How does a helix grip a surface that is both greasy and charged? The site on the polyisoprenoid-binding protein YceI, from Oxalobacteraceae, mixes aliphatic and aromatic side chains with acidic ones and with loops whose backbone offers hydrogen bonds. A binder has to cover the nonpolar parts without stranding the polar groups.

The target sequence is: MTFNLYGAAALALLLPLAAGAQTPLDMQKSSIVAGFKQMGVPLDGKFQKYALDMQFDPAKPEQARVRLEVDVNSFDIGDESYNREVRSKTWFNAAAFPKAVFVSSAVRQTAPGRFTVQGQLTIKGKTAEVVIPVQLSQAGKASVFDASLPIKRLQFNIGEQEWKDTSLVADEVTLKLRLVTAPK

The starting design, a 70-residue minibinder, is: SIKEKIEKTIKKLEKMVLVFKMLMRLLEKLIKKGKEKKAEKVEEAIEEVEEMMEEAEAELQALIEEYKKQ

Co-folded model of the target and the binder:
């Protein structure tokens, strides 16, 4: 009976894949906002819970790794009936898909304090490749990451049945992010 | 079937009511903040959704009358 060296090597390679520690965020100064139009009128909903796992060295930005997890159950537009609809099966289906997840695949610096972050965005079990322009600034010892990303909600099957009527709720949703790191 | 069309129309009305309520709350906030231009746009949207609801109610009534004849 011969020992399988490939099996042992594969197991050893999997063990170092510990998830990095969450990047601490100042949740009071950070925000993730979904802006959209309802009957041509702009509305904003906020996601109250999210977590960032980021490795970023400004000297080597192309080696950066970013994972952002957003709890879609934390959505709040200021009306609980609307919040319930957004969590429901025809929208996020949050019972089955509680997290929206972005995972970077490439990061490039385009100018001082400006980056593009390419990666995969998964919402409601549907994955799309996106390129996110990000601006980095400083607030004292905290880093501030600002980003704005337009998406098409129907590409992710968000708003099924009668909600597919884009005259009620527009297809385009703008995700605006401000992520402020917390001090150690 | 007519029954399926009735159910679909009811669901459409329910979604329009959510839109209407959200627009009404936004209008209240904009009036409180003195944002007259934005408030006017919201009032126009409220009128449009009210028209949509009236049309859907009329459609529902017609479907109910058709169903009764079966």

All structures and outcomes here come from prediction rather than measurement, so real binding may differ. The binder meets the site with two helices, mostly the first. Each step makes substitutions in the best design so far and is judged against it.

The binder's Leu23, on the first helix, rests against the target's Met39 and Val41. What does Leu23Gly do?

Prediction: The variant underperforms in silico, and no reliable complex emerges. Glycine probably leaves this nonpolar patch uncovered, and it may loosen the helix too.

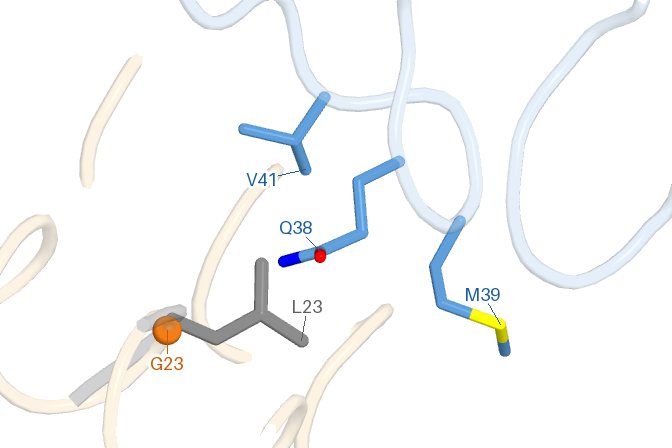
Leu23Gly laid onto the earlier pose near the target's Gln38, Met39 and Val41, with the old side chain gray, the new residue orange and target residues blue. These views use one predicted model apiece and draw its polar contacts as dashes; only those that persist from model to model count as bonds in the text.

On the same helix, Lys15 lies against the target's Glu162 and Trp163. How does Lys15Arg compare?

Prediction: The two are about level, and lysine stays. Arginine keeps both contacts and forms a salt bridge with Glu162, while the binder's Lys21 gains a hydrogen bond to the target's Ser81. Packing is lost elsewhere on Glu162, Met39 and Leu168, which may cancel the gains.

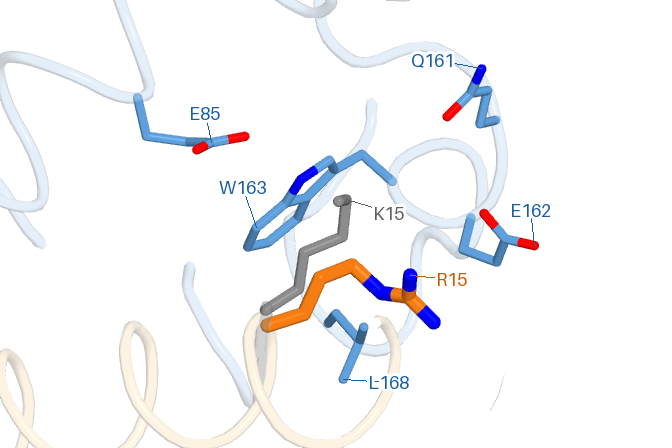
Lys15Arg with the target's Glu85, Gln161, Glu162, Trp163 and Leu168.

The binder's Val19 touches the target's Gln38 and Trp163 and makes a backbone hydrogen bond to Gln38. Its Lys11 and Lys41 only graze Glu162 and Val41, respectively. What comes of Lys11Arg/Val19His/Lys41Val?

Prediction: This design is predicted to bind worse, and its placement is uncertain. Histidine may fit poorly in valine's nonpolar spot, but the three effects cannot be separated.

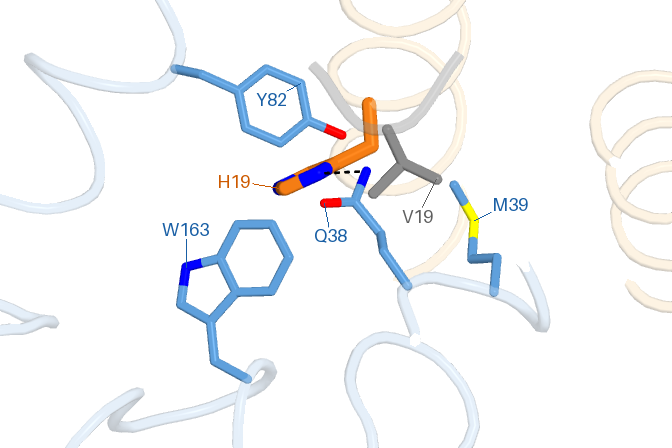
Val19His with the target's Gln38, Met39, Tyr82 and Trp163.

On the second helix, Glu48 leans on the target's Met39. What happens when Glu48Arg reverses its charge?

Prediction: The variant outperforms in silico and becomes the best design so far. Arg48 makes a hydrogen bond to the backbone of Met39. The likely reason is that arginine can donate to a loop carbonyl, which a charged glutamate cannot.

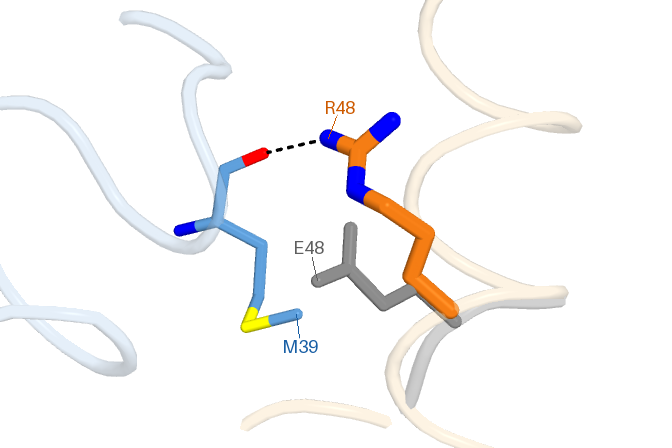
Glu48Arg beside the target's Met39.

In this design, the binder's Lys15 forms a salt bridge with the target's Glu85 and touches Trp163. How does Lys15Tyr fare?

Prediction: Binding is far less likely, by the model, which finds no dependable pose. Since arginine was tolerated, the position may suit a flexible polar chain better than a broad, rigid ring.

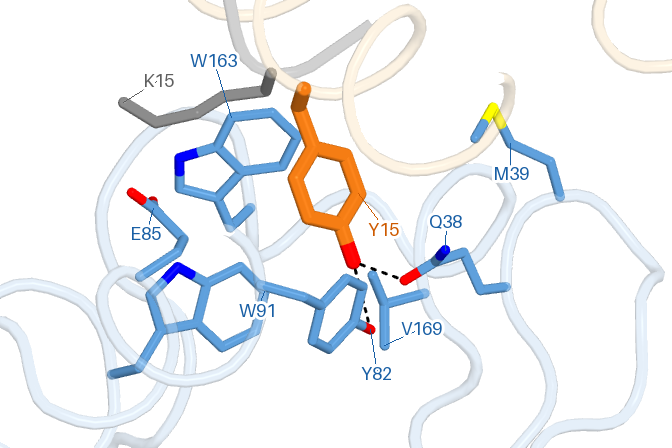
Lys15Tyr with the target's Gln38, Met39, Tyr82, Glu85, Trp91, Trp163 and Val169.

Ala45, on the second helix, just brushes the target's Met39 and Val41. What is the effect of Ala45Val?

Prediction: It is predicted to bind worse. Valine does pack against both residues, but the binder's Arg48 loses its hydrogen bond, Leu23 leaves Met39, and Met52 leaves Leu168. The extra bulk seems to push neighboring contacts apart.

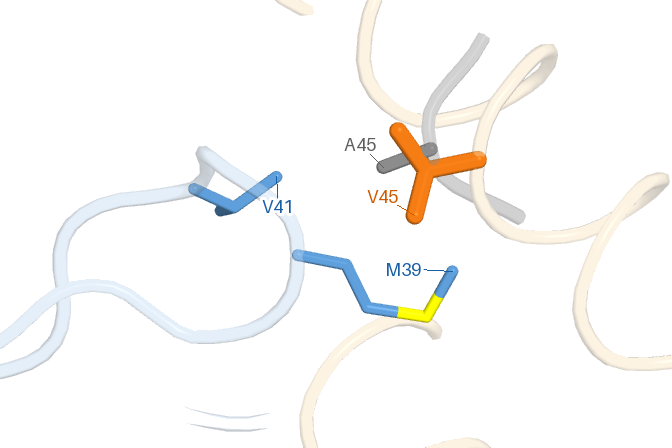
Ala45Val with the target's Met39 and Val41.

Leu18, on the first helix, sits among the target's Ser81, Tyr82, Glu85 and Trp163. Where does Leu18Val lead?

Prediction: The design underperforms badly in silico and cannot be placed with confidence. Valine is shorter and branches close to the backbone, so it probably cannot fill the space as leucine does.

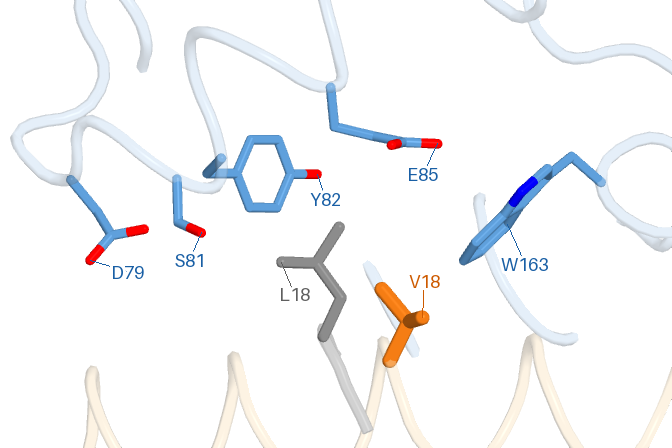
Leu18Val with the target's Asp79, Ser81, Tyr82, Glu85 and Trp163.

The binder's Lys15 contacts the target's Glu85 and Trp163, Leu23 covers Met39 and Val41, and Arg25 forms a salt bridge with Asp79. What about Lys15Pro/Leu23Gly/Arg25Gln?

Prediction: Much worse binding is predicted, with no trustworthy pose. Leu23Gly was already unfavorable alone. Proline can break a helix and glutamine cannot form a salt bridge, though their shares of the loss are unknown.

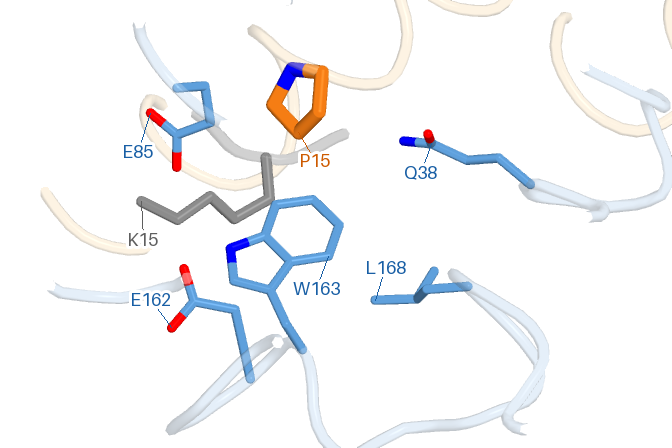
Lys15Pro with the target's Gln38, Glu85, Glu162, Trp163 and Leu168.

Met22, on the first helix, nestles against the target's Gln38, Leu43, Ile77, Asp79 and Tyr82. What does the site make of Met22Phe?

Prediction: By the model, this variant is more likely to bind, and it is carried forward. Phe22 keeps these contacts except Ile77. The binder's Lys29 gains a hydrogen bond to the backbone of Gly78 and Ala45 reaches Met39, while Lys15 loses its salt bridge and Leu18 leaves Ser81 and Tyr82. A rigid ring may settle beside Leu43 and Tyr82 better than flexible methionine.

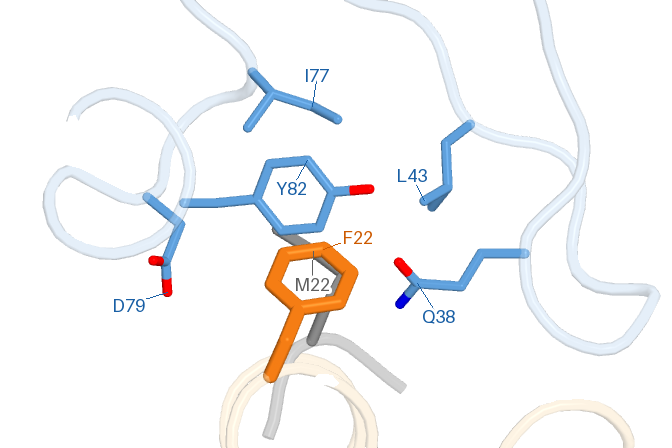
Met22Phe with the target's Gln38, Leu43, Ile77, Asp79 and Tyr82.

Now the binder's Lys15 touches the target's Trp163, Val19 touches Gln38 and Trp163, and Leu23 touches Met39. What follows from Lys15Arg/Val19Ala/Leu23Asn?

Prediction: The combination heavily underperforms in silico, and the binding mode is unresolved. Lys15Arg alone was neutral earlier, so suspicion falls on the nonpolar surface removed at 19 and 23.

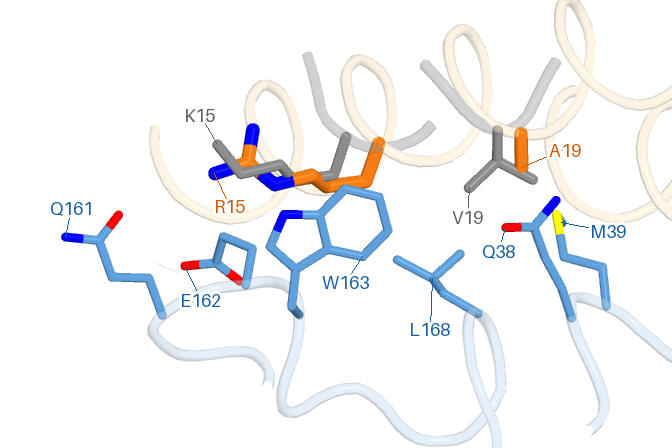
Lys15Arg and Val19Ala with the target's Gln38, Met39, Gln161, Glu162, Trp163 and Leu168.

The binder's Leu18 currently rests on the target's Trp163. How does Leu18Tyr turn out?

Prediction: It is less likely to bind, by the model. Tyrosine keeps Trp163, touches Glu85 and makes a hydrogen bond to the backbone of Ser81, so the contacts do not explain the decline. With valine also unfavorable, leucine may simply have the most suitable shape.

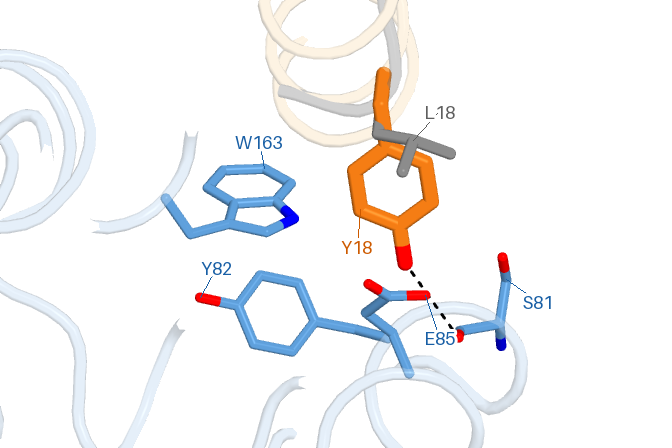
Leu18Tyr with the target's Ser81, Tyr82, Glu85 and Trp163.

The binder's Val19 still lies against the target's Gln38 and Trp163. What does Val19Gln change?

Prediction: The variant is predicted to bind worse. Glutamine adds contacts with Met39 and Leu168, including a hydrogen bond to the Leu168 backbone, and the binder's Lys12 pairs with the target's Asp165. However, Leu18 loses Trp163, and both Leu23 and Ala45 lose Met39. The new polar bonds apparently do not repay the lost packing.

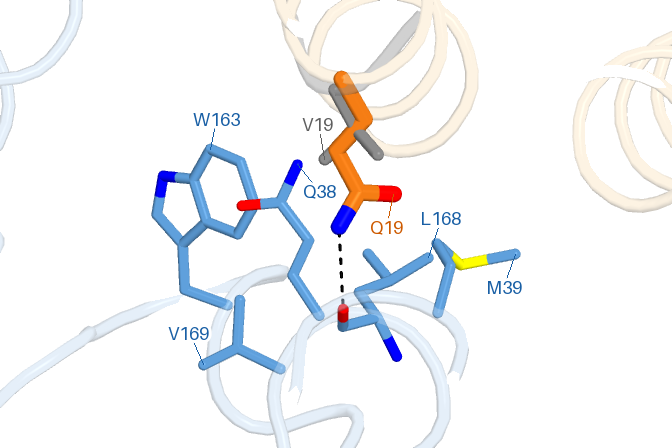
Val19Gln with the target's Gln38, Met39, Trp163, Leu168 and Val169.

Leu26, farther along the first helix, makes only glancing contact with the target's Val41 and Leu43. What should we expect from Leu26Val?

Prediction: The model finds binding much less likely. Val26 has no lasting contact with the target, but so small a loss hardly explains the drop. Valine's weaker preference for helices might contribute.

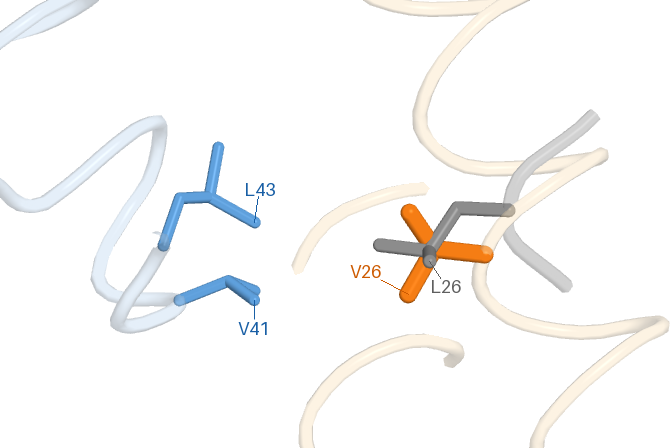
Leu26Val with the target's Val41 and Leu43.

Met52, on the second helix, packs against the target's Met39. How does Met52Val perform?

Prediction: It underperforms by a wide margin in silico. Valine no longer holds contact with the target, and the binder's Lys11, Leu18 and Leu23 lose Glu162, Trp163 and Met39, respectively. The longer methionine may help seat the whole binder.

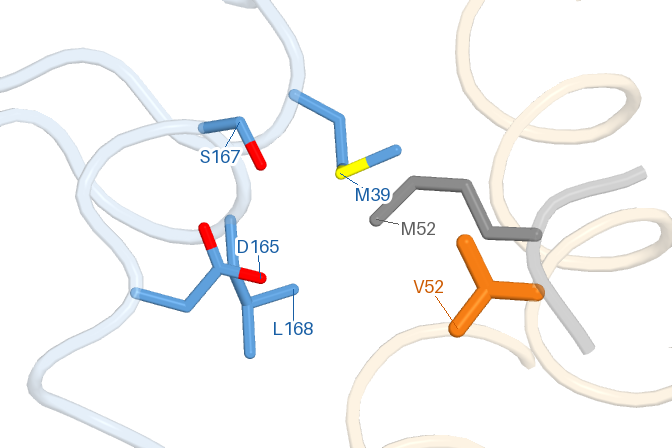
Met52Val with the target's Met39, Asp165, Ser167 and Leu168.

Along the first helix, Lys11 touches the target's Glu162, Lys15 touches Trp163, and Leu23 touches Met39. What is the result of Lys11Arg/Lys15Gln/Leu23Phe?

Prediction: The design is predicted to bind better and takes over as the best design so far. Arg11 forms a salt bridge with Glu162. Gln15 makes a hydrogen bond to the Glu162 backbone and packs against that residue, Trp163 and Leu168, while Phe23 spans Gln38, Met39 and Val41. Elsewhere, the binder's Leu18 gains Tyr82 and Glu85, Lys38 bonds to the backbone of Pro42, and Ala45 and Met52 leave Met39. Polar pairing and wider nonpolar cover could both help, but no single substitution can take the credit.

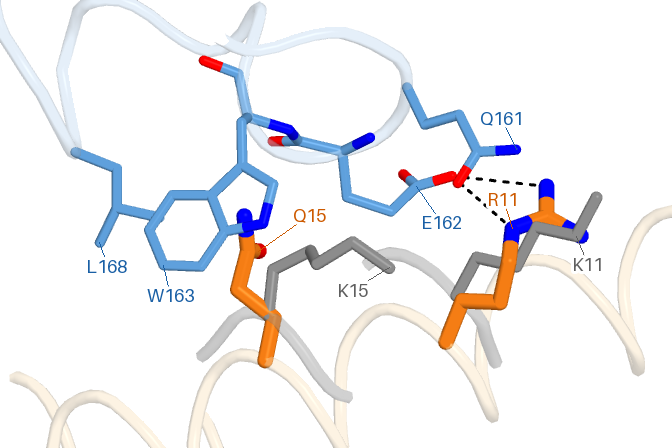
Lys15Gln and Lys11Arg with the target's Gln161, Glu162, Trp163 and Leu168.

Ile6 and Leu27 on the first helix and Glu59 on the second have no persistent contact with the target. What does Ile6Val/Leu27Phe/Glu59Lys do?

Prediction: Far worse binding is predicted, and the model cannot settle on a complex. Interface contacts offer no explanation, though the binder's own fold may be disturbed.

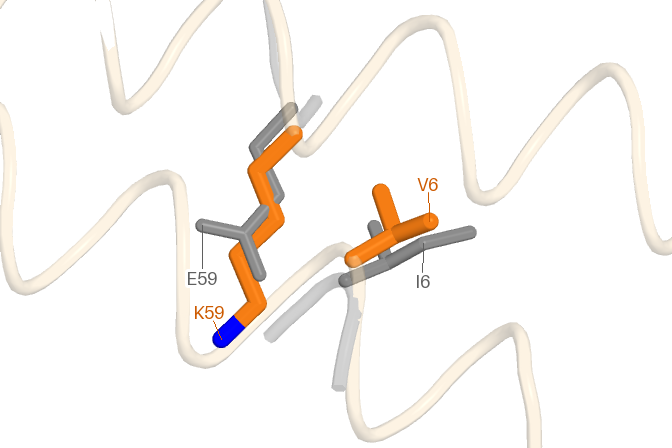
Ile6Val and Glu59Lys laid onto the earlier pose, with no target residue near enough to draw.

The binder's Lys12 lightly brushes the target's Glu162. How does Lys12Phe compare?

Prediction: It is much less likely to bind, by the model, and its pose is in doubt. A greasy ring is plausibly a poor replacement for a positive charge near an acidic part of the target.

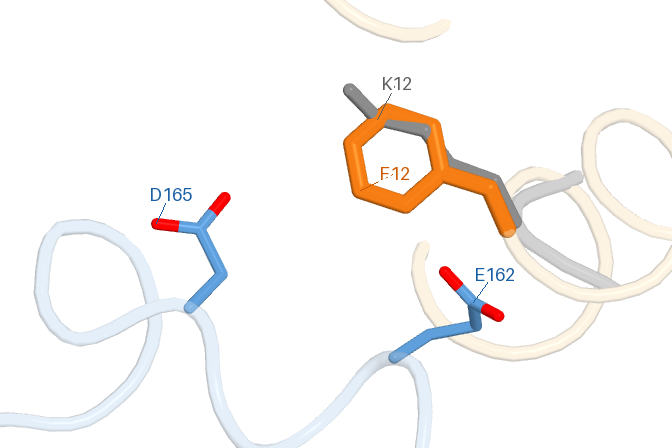
Lys12Phe laid onto the earlier pose near the target's Glu162 and Asp165.

With the binder's Lys12 grazing the target's Glu162, Met24 making no regular contact, and Arg25 paired with Asp79, what comes of Lys12Phe/Met24Gln/Arg25Lys?

Prediction: The variant strongly underperforms in silico and adopts a different pose. Phe12 now lies on Val41 and Pro42, Gln24 still has no stable partner, and Lys25 just skims Ser81. The ring may be drawn to a nonpolar patch. Lys12Phe was already very unfavorable alone, so little can be said of the other two.

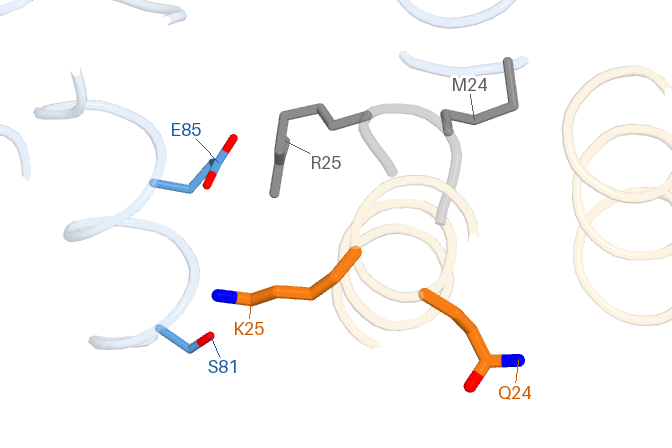
Arg25Lys and Met24Gln near the target's Ser81 and Glu85, with the old binder laid onto the new pose.

The best design overall carries Lys11Arg/Lys15Gln/Met22Phe/Leu23Phe/Glu48Arg. It is predicted to bind far better than the starting design, and its interface is modelled with confidence.

Its sequence is: SIKEKIEKTIRKLEQMVLVFKFFMRLLEKLIKKGKEKKAEKVEEAIERVEEMMEEAEAELQALIEEYKKQ

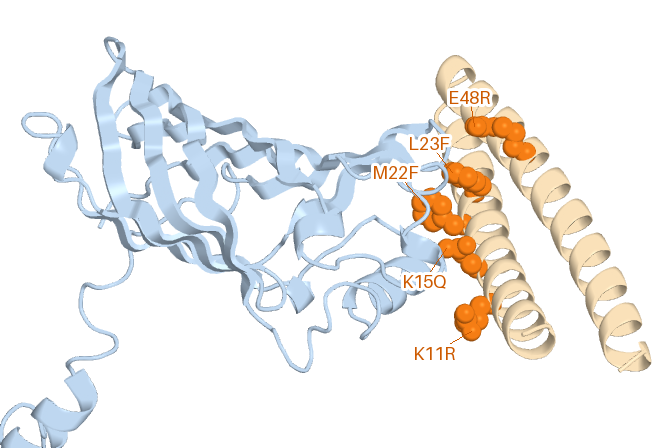
The final complex, with the target pale blue, the binder pale orange and the side chains that differ from the start as orange spheres.

So what does this target want? The predictions favor a nonpolar stripe along the binder's first helix: leucine at 18 and valine at 19 against the target's Trp163, phenylalanine at 22 against Leu43 and Tyr82, and a large hydrophobic residue at 23 over Met39 and Val41. Around that stripe they favor hydrogen-bond donors. The binder's Arg11 and Arg25 pair with the target's Glu162 and Asp79, while Gln15, Lys29, Lys38 and Arg48 reach the backbone of Glu162, Gly78, Pro42 and Met39, respectively. Among the favorable substitutions, only those at 22 and 48 are supported by steps of their own.

The predictions disfavor shortening the binder's side chains at 18, 23, 26 or 52, enlarging Ala45, lengthening Val19 to glutamine, and placing the aromatic rings tried at 12, 15 or 18. They also counsel care with residues that scarcely meet the target, and with any new contact that comes at the cost of the surrounding packing.